The binder in this study covered a mostly helical surface, where leucine, valine and methionine lay among charged and polar side chains. That surface belonged to a Phage-Barnase-EndoU-ColicinE5/D-RelE like nuclease 4 domain-containing protein from Bacillota, and the binder was a nanobody of 125 residues. All structures and outcomes here were computer predictions, and none was measured.

The target sequence, possibly one domain of the protein: MVEQSFKERVRLKLMNCAVLYYELLVQKDYLIFSREFKYQKYYIVSAFEDNFLHLTGVHTNLQAKNFFEKCYQKTLEDGDFEINDKSQKGSVRRKMSVLENAIQIFSSEAIVVEENFNKNRISCSFASSDKVCTIGFTKTKLAKPQTILKGYQLHDEVKVDLILSRNKGETDFQTVVYNTLDMTLEECMELIKTK

The starting nanobody: DVQLVESGGGLVQPGGSLRLSCAASGRNFSRRLMGWFRQAPGKAREFVVAIRFNVAMNDAVSLEGRFTISRDNAKNTVYLQINSLRPEDTAVYYCASGRPGGGGWSSERERYDYWGQGTLVTVSS

A model of the two together, with the target as the first chain:
Amino acid sequence: MVEQSFKERVRLKLMNCAVLYYELLVQKDYLIFSREFKYQKYYIVSAFEDNFLHLTGVHTNLQAKNFFEKCYQKTLEDGDFEINDKSQKGSVRRKMSVLENAIQIFSSEAIVVEENFNKNRISCSFASSDKVCTIGFTKTKLAKPQTILKGYQLHDEVKVDLILSRNKGETDFQTVVYNTLDMTLEECMELIKTK
Amino acid sequence: DVQLVESGGGLVQPGGSLRLSCAASGRNFSRRLMGWFRQAPGKAREFVVAIRFNVAMNDAVSLEGRFTISRDNAKNTVYLQINSLRPEDTAVYYCASGRPGGGGWSSERERYDYWGQGTLVTVSS
Repeated sequence: MVEQSFKERVRLKLMNCAVLYYELLVQKDYLIFSREFKYQKYYIVSAFEDNFLHLTGVHTNLQAKNFFEKCYQKTLEDGDFEINDKSQKGSVRRKMSVLENAIQIFSSEAIVVEENFNKNRISCSFASSDKVCTIGFTKTKLAKPQTILKGYQLHDEVKVDLILSRNKGETDFQTVVYNTLDMTLEECMELIKTK
Repeated sequence: DVQLVESGGGLVQPGGSLRLSCAASGRNFSRRLMGWFRQAPGKAREFVVAIRFNVAMNDAVSLEGRFTISRDNAKNTVYLQINSLRPEDTAVYYCASGRPGGGGWSSERERYDYWGQGTLVTVSS
């Protein structure tokens, strides 16, 4: 009997999660809207392959996109990444336990948002939480996944009223992912345009 | 509540194939983590494979690619295709269901809150 090492479990999880990340985040953009938002009317998330590495907590000498490609293609090798010390191992363990949840955050029915989120010297335009994980997004016009944390980490959350999606490369958000407003897509788009 | 019923077990010869089914009742099937575990006589229950959405989630060393999970959300059913069967694959196979928003590893029993009764697969040498 051969016991699987922690690093080997992480390697497999990274590869599985890269496929999920590609399907749910790389191939789509999301628009997140709440009537309670204070800093922006809505946020758009547009993730790319090179945004995956920062969520994992591992160290690698590969460029971020190449790291993702090896994960996605199931060719990641033991030598491609490192978990350098006991403190990093703990961080990686926590991140691996919620990476799947973070990737799926916009499919959650319990999602809340805190704008202008700051934690661990990282500043985010906003962070979302499903009470199991917290994911922070960059301060760019098209926000990108920046960091994940285990558990609920928000202090001043507001509910999310609406989540729309589009396929990457499209202009219009045509798919309702989550909607508490009891409105048609057309009505939702008009609401977003008004203040 | 979720109820899970496995079927498709039986006696097969080495090198053969078998498809197990797990019919699920309850809400939110499409959002749940679905997994297969197995327990050989005298051994601990071990993780085989799981699926979330349409992506196989294997947090442990795979069984050499011989096990393929899939799901049919219209039928609330998850499948396990077992190819190139070996005598060591003899076990009771259990279907398990986990919360959509649960944390943890798909390979850990604690991730799953509902379990089927199991279906026996016997591979005679």

Residues were numbered sequentially along each chain, not by an antibody scheme. At the start, the binder's CDR1 touched the target through Arg31, which hydrogen-bonded to the backbone of target Ser107. CDR2 supplied hydrophobic and polar contacts. CDR3 brought a run of glycines, followed by Trp105 and by Glu108, which formed a salt bridge with target Arg9. Each design was made from the running best and compared with it.

## Design 1: N58V

Binder Asn58, in CDR2, hydrogen-bonded through its backbone to target Asn16. It became valine, and predicted binding was stronger, making this the running best. The bond survived, as it needed no particular side chain. Nearby, binder Val55, Asp59 and Leu63 gained contacts with target Glu23, Gln4 and Leu12, respectively. The branched valine may have settled the loop more favorably.

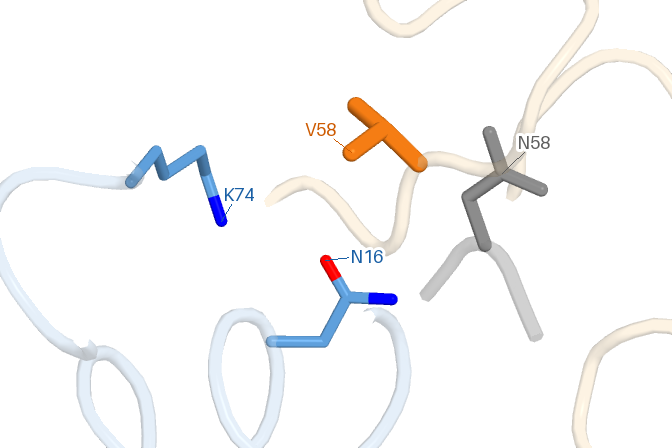
N58V beside target Asn16 and Lys74, with the old side chain gray, the new one orange and target residues blue. In every panel, a dashed line is a polar contact in that particular model; the text goes by what most predictions agree on, which may be fewer bonds.

## Design 2: V55L

Binder Val55, also in CDR2, rested against target Val19, Leu20 and Glu23. Changing it to leucine was expected to reduce affinity sharply. No reliable placement of the binder emerged. Leucine is hydrophobic too, but reaches farther, so the space against this helix was probably too tight for it.

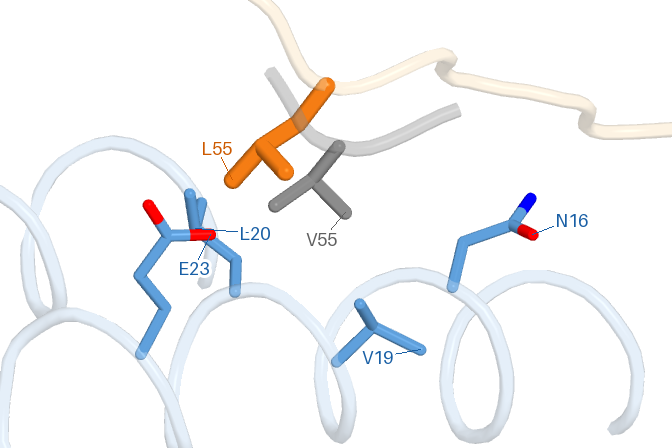
V55L with target Asn16, Val19, Leu20 and Glu23.

## Design 3: V55K

The same valine, on target Val19, Leu20 and Glu23, next became lysine. The predicted effect was strongly negative, and the binder's position was again uncertain. Lysine could in principle have paired with Glu23, but both replacements were longer than valine, suggesting that compact shape mattered here.

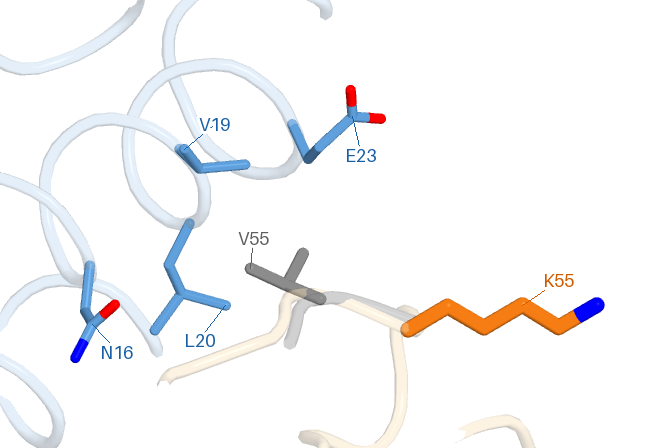
V55K laid onto the earlier design's pose, with target Val19, Leu20 and Glu23.

## Design 4: G103R

In CDR3, binder Gly103 only grazed target Ser97, Asn101 and Val132. With arginine there, predicted binding was weaker. The new side chain lay against Val132 but brought its positive charge near target Lys150. Binder Gly104 lost its backbone hydrogen bond to target Lys13, and binder Leu63 left target Leu12. Added bulk probably disturbed the loop, perhaps compounded by repulsion.

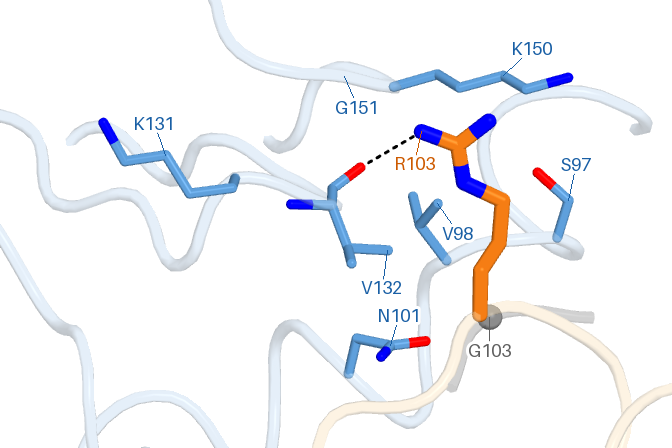
G103R among target Ser97, Asn101, Val132 and Lys150.

## Design 5: R52L, M57E and V58Q

This design changed three CDR2 residues of the binder. Arg52 had formed a salt bridge with target Glu100 and both packed against and hydrogen-bonded to target Gln104. Met57 had lain on target Asn16 and Glu100, and Val58 had held the backbone bond to Asn16.

Predicted binding was much weaker, with no dependable pose. Leucine cannot supply arginine's polar bonds, and a glutamate at 57 might have repelled Glu100, but no single change could be blamed.

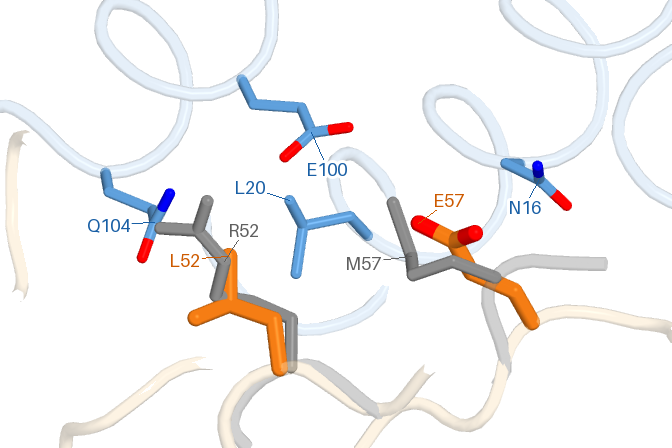
R52L and M57E laid onto the earlier design's pose, with target Asn16, Leu20, Glu100 and Gln104.

## Design 6: R52S, M57S and V58Y

The same binder trio, facing target Asn16, Glu100 and Gln104, became two serines and a tyrosine. The predicted effect was severely negative, and the complex could not be modelled with confidence. The serines may have been too short to maintain contact, or tyrosine too bulky.

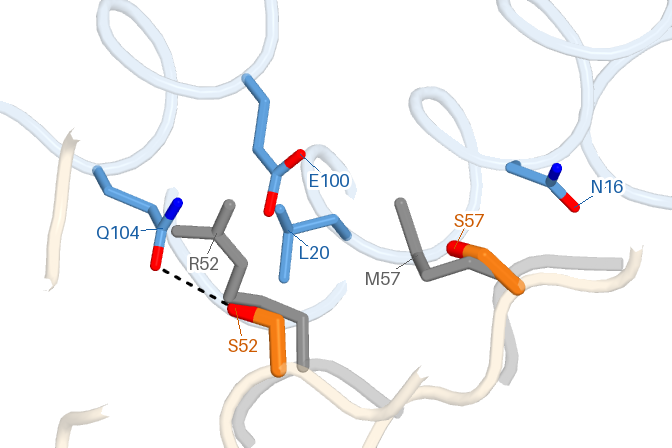
R52S and M57S with target Asn16, Leu20, Glu100 and Gln104.

## Design 7: A56K

Binder Ala56, in CDR2, merely brushed target Asn16. Lysine in its place was expected to reduce affinity greatly, and no convincing pose was found. So faint a contact did not explain the result, although the loop's own shape may have needed a small residue.

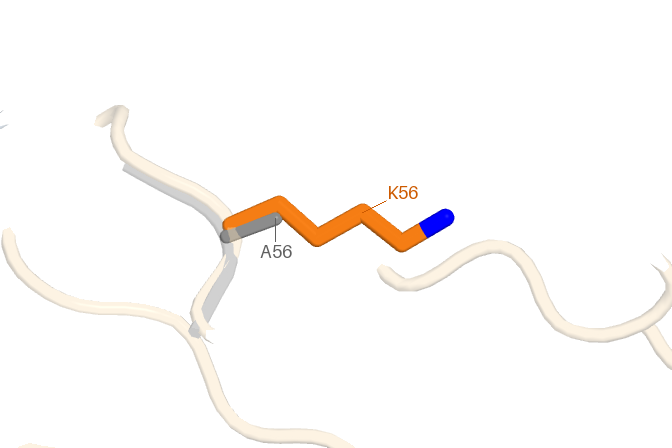
A56K, with no target residue close enough to be drawn.

## Design 8: R109L

Binder Arg109, in CDR3, had no lasting contact with the target. It became leucine, and the predicted effect was positive, so this design, which retained N58V, became the running best. Leucine made no lasting contact either, and binder Gly102 lost a backbone hydrogen bond to target Asn101. The contacts left the gain unexplained; an indirect effect through loop shape or overall charge was possible.

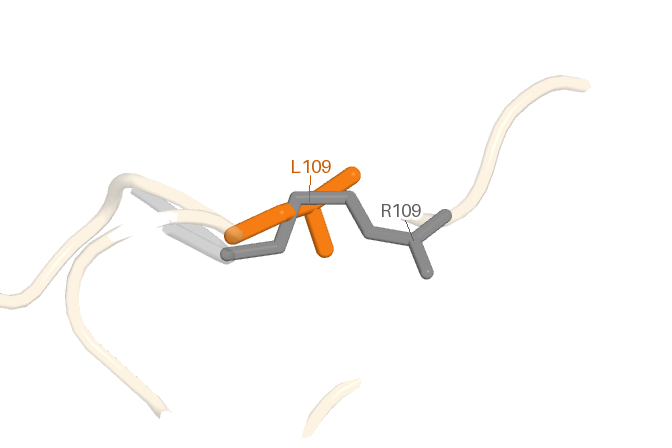
R109L, with no target residue near enough to appear.

## Design 9: G103H

Binder Gly103, lightly touching target Ser97, Asn101 and Val132, now became histidine. Predicted binding was far weaker. Like arginine before it, histidine packed against Val132. Since histidine is mostly neutral, charge alone was unlikely to explain both results. More probably, the loop needed glycine's small size or backbone freedom.

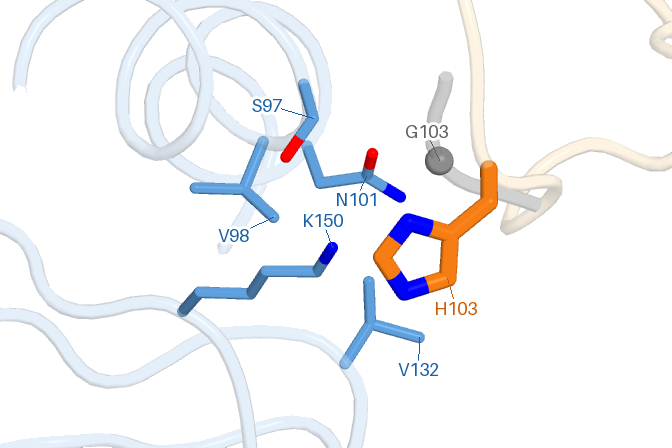
G103H among target Ser97, Asn101, Val132 and Lys150.

## Design 10: M57L

In the running best, binder Met57 lay against target Asn16 and Leu20. Changing it to leucine left predicted binding about the same, and the change was not kept. Leucine held on to Asn16 alone. Binder Arg52 lost its contact with Leu20 and its salt bridge to target Glu100. Among the binder's backbone bonds, Pro100 lost one to target Gln104 while Gly102 regained one to target Asn101. That salt bridge was apparently dispensable.

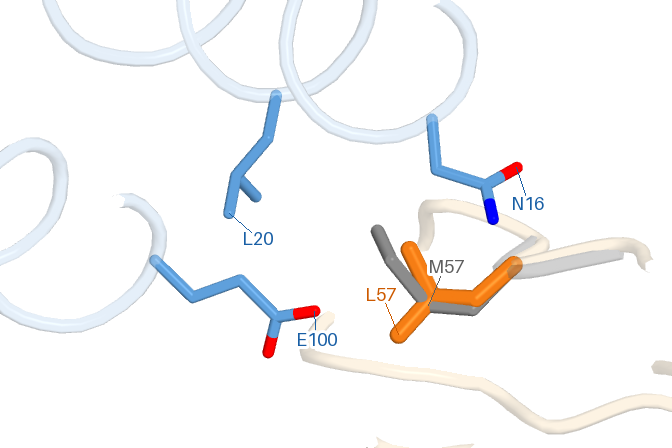
M57L with target Asn16, Leu20 and Glu100.

## Design 11: N28T, R52N and M57L

Binder Asn28, in CDR1, made only glancing contact with target Glu109. Binder Arg52 lay across target Leu20, Glu100 and Gln104, with a salt bridge to the glutamate and a hydrogen bond to the glutamine, while binder Met57 touched target Asn16 and Leu20.

Together, the three changes were expected to enhance affinity, and all were carried into the new running best. Binder Thr28 had no steady contact, Leu57 packed on Asn16, and Asn52 hydrogen-bonded to both Glu100 and Gln104. Binder Pro100 and Ser106 lost hydrogen bonds to Gln104 and Glu100, respectively. A short, neutral amide may have suited this polar pair. M57L alone had made little difference, but the contributions of N28T and R52N were never separated.

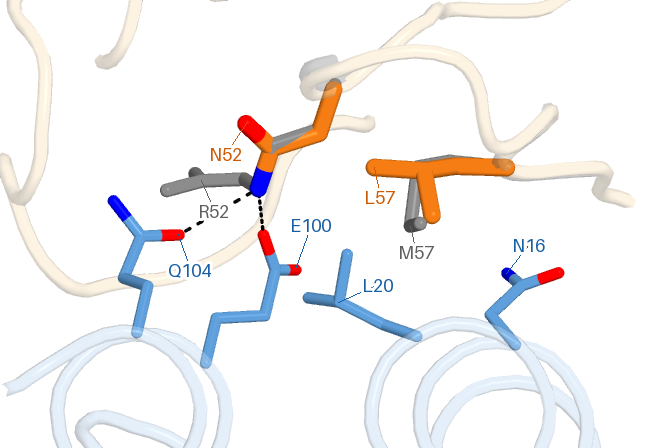
R52N and M57L with target Asn16, Leu20, Glu100 and Gln104.

## Design 12: N52F, G102N and W105F

Binder Asn52 had hydrogen-bonded to target Glu100 and Gln104, binder Gly102 had skimmed target Asn101, and binder Trp105 had packed against target Arg9, Lys13 and Met96. With all three changed, predicted binding was weaker.

Phe52 traded the hydrogen bonds for packing on target Leu20, Glu100 and Gln104, while Asn102 found no steady partner. Phe105 kept Arg9 and Lys13 but exchanged Met96 for target Phe6 and Val10. Binder Arg111 paired with Glu100, at the price of approaching the like-charged Lys13. Binder Gly103 and Gly104 lost backbone bonds to target Asn101 and Ser97, respectively. The new packing probably did not repay the lost hydrogen bonds, though the cost could not be assigned to one change.

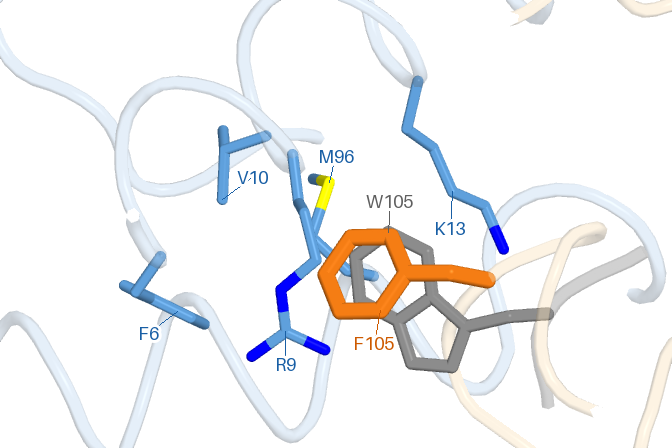
W105F with target Phe6, Arg9, Val10, Lys13 and Met96.

## Design 13: G104S

Binder Gly104 used its backbone to hydrogen-bond with target Lys13 and with the backbone of target Ser97. Serine here had a large negative predicted effect. Both bonds disappeared, leaving only faint contact with Lys13, Ser97 and target Glu100. New interactions elsewhere, including a salt bridge from binder Arg111 to Glu100, did not compensate. Even a small side chain seemed to prevent the backbone's close approach.

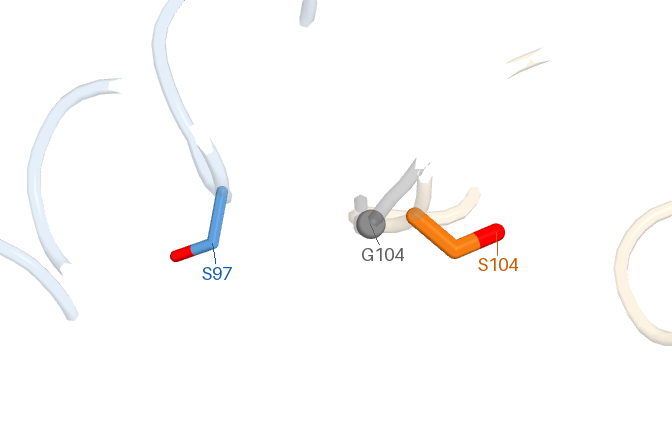
G104S beside target Ser97.

## Design 14: G101V

Binder Gly101 made a backbone hydrogen bond to target Asn101. Replacing it with valine was expected to reduce affinity substantially. Valine packed against Asn101 and target Gln104, but the bond was gone, as was the one from binder Asn52 to target Glu100. Binder Pro100, Gly102 and Arg111 picked up polar contacts. Valine restricts the backbone, and it probably forced a less favorable arrangement.

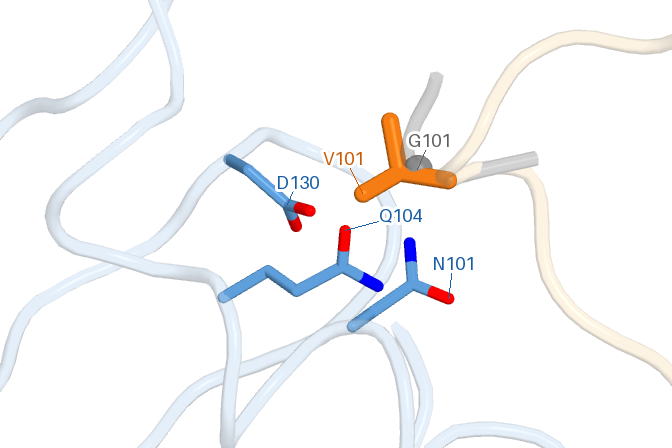
G101V with target Asn101, Gln104 and Asp130.

## Design 15: S106N

Binder Ser106, in CDR3, sat at the edge of contact with target Glu100. With asparagine there, the predicted effect was negative. The larger side chain brushed target Lys13, Asn16 and Glu100 without forming a steady bond. It may have crowded a polar spot, though the contacts gave no clear explanation.

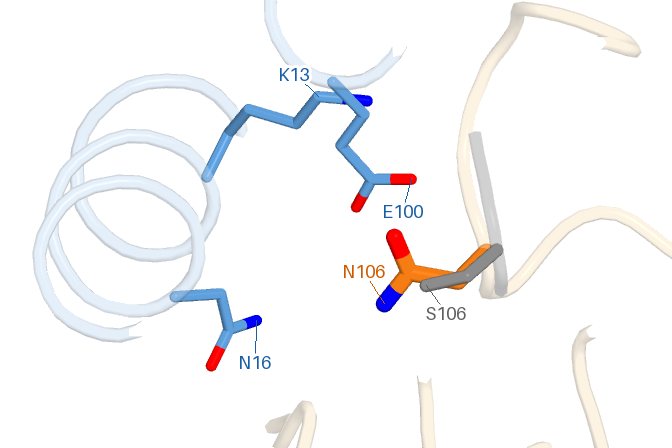
S106N near target Lys13, Asn16 and Glu100.

## Design 16: F53Q, G103H and W105D

Binder Phe53, in CDR2, packed against target Leu24, Gln104 and Ser107. In CDR3, Gly103 had a backbone bond to target Asn101, and Trp105 covered target Arg9, Lys13 and Met96. After all three changes, predicted binding was much weaker.

The binder shifted on the target. Its Gln53 hydrogen-bonded to Ser107, His103 lay on target Val132, and Asp105 formed a salt bridge with Lys13 while sitting near the like-charged target Glu100. Binder Gly102 and Ser106 gained hydrogen bonds, whereas Asn52, Val58 and Asp59 lost contacts. Removing two aromatic surfaces was plausibly costly, but G103H alone had already caused a large predicted loss, so their share remained uncertain.

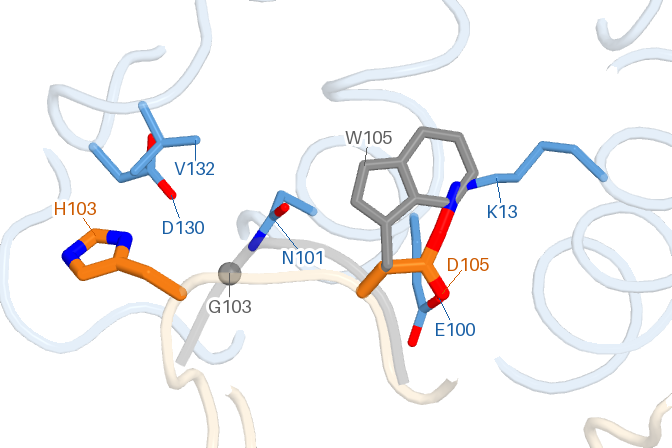
W105D and G103H, with the old binder laid onto the new pose, near target Lys13, Glu100, Asn101 and Val132.

## What the predictions favored

The overall best was design 11, carrying N28T, R52N, M57L, N58V and R109L. Its interface was modelled with confidence, and its predicted binding was far stronger than that of the starting nanobody.

The final sequence: DVQLVESGGGLVQPGGSLRLSCAASGRTFSRRLMGWFRQAPGKAREFVVAINFNVALVDAVSLEGRFTISRDNAKNTVYLQINSLRPEDTAVYYCASGRPGGGGWSSELERYDYWGQGTLVTVSS

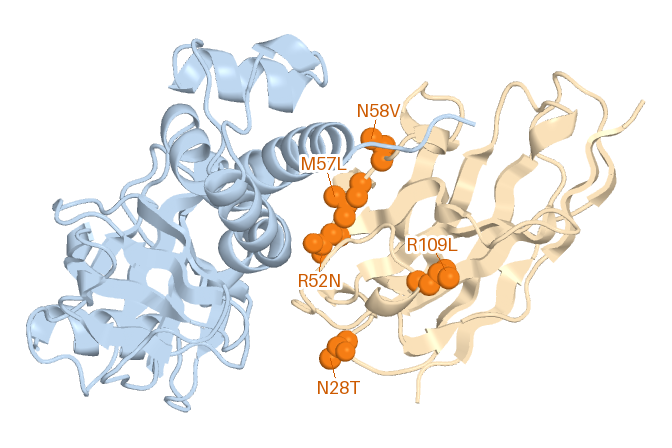
The whole final complex, with the target pale blue, the binder pale orange and side chains that differ from the start as orange spheres.

In CDR2, the predictions favored a compact valine at 55 against target Val19, Leu20 and Glu23, with a small alanine at 56. Valine suited 58, whose backbone bonded to target Asn16, and either methionine or leucine served at 57. At 52, the favored designs had a side chain able to bond with target Glu100 and Gln104, with no need for a charge.

In CDR3, they favored glycine at 101, 103 and 104, letting the backbone reach target Asn101, Lys13 and Ser97. Serine was preferred at 106, and leucine at 109, away from the target. Binder Phe53 and Trp105 supplied aromatic packing on target Leu24 and on target Arg9, Lys13 and Met96, respectively, although neither was changed alone. Binder Arg31, Asp59, Leu63 and Glu108 made further contacts that went untested.

What the predictions argued against most consistently was added bulk: longer side chains at 55 or 56, and side chains in place of those three glycines, even when they made new contacts with the target.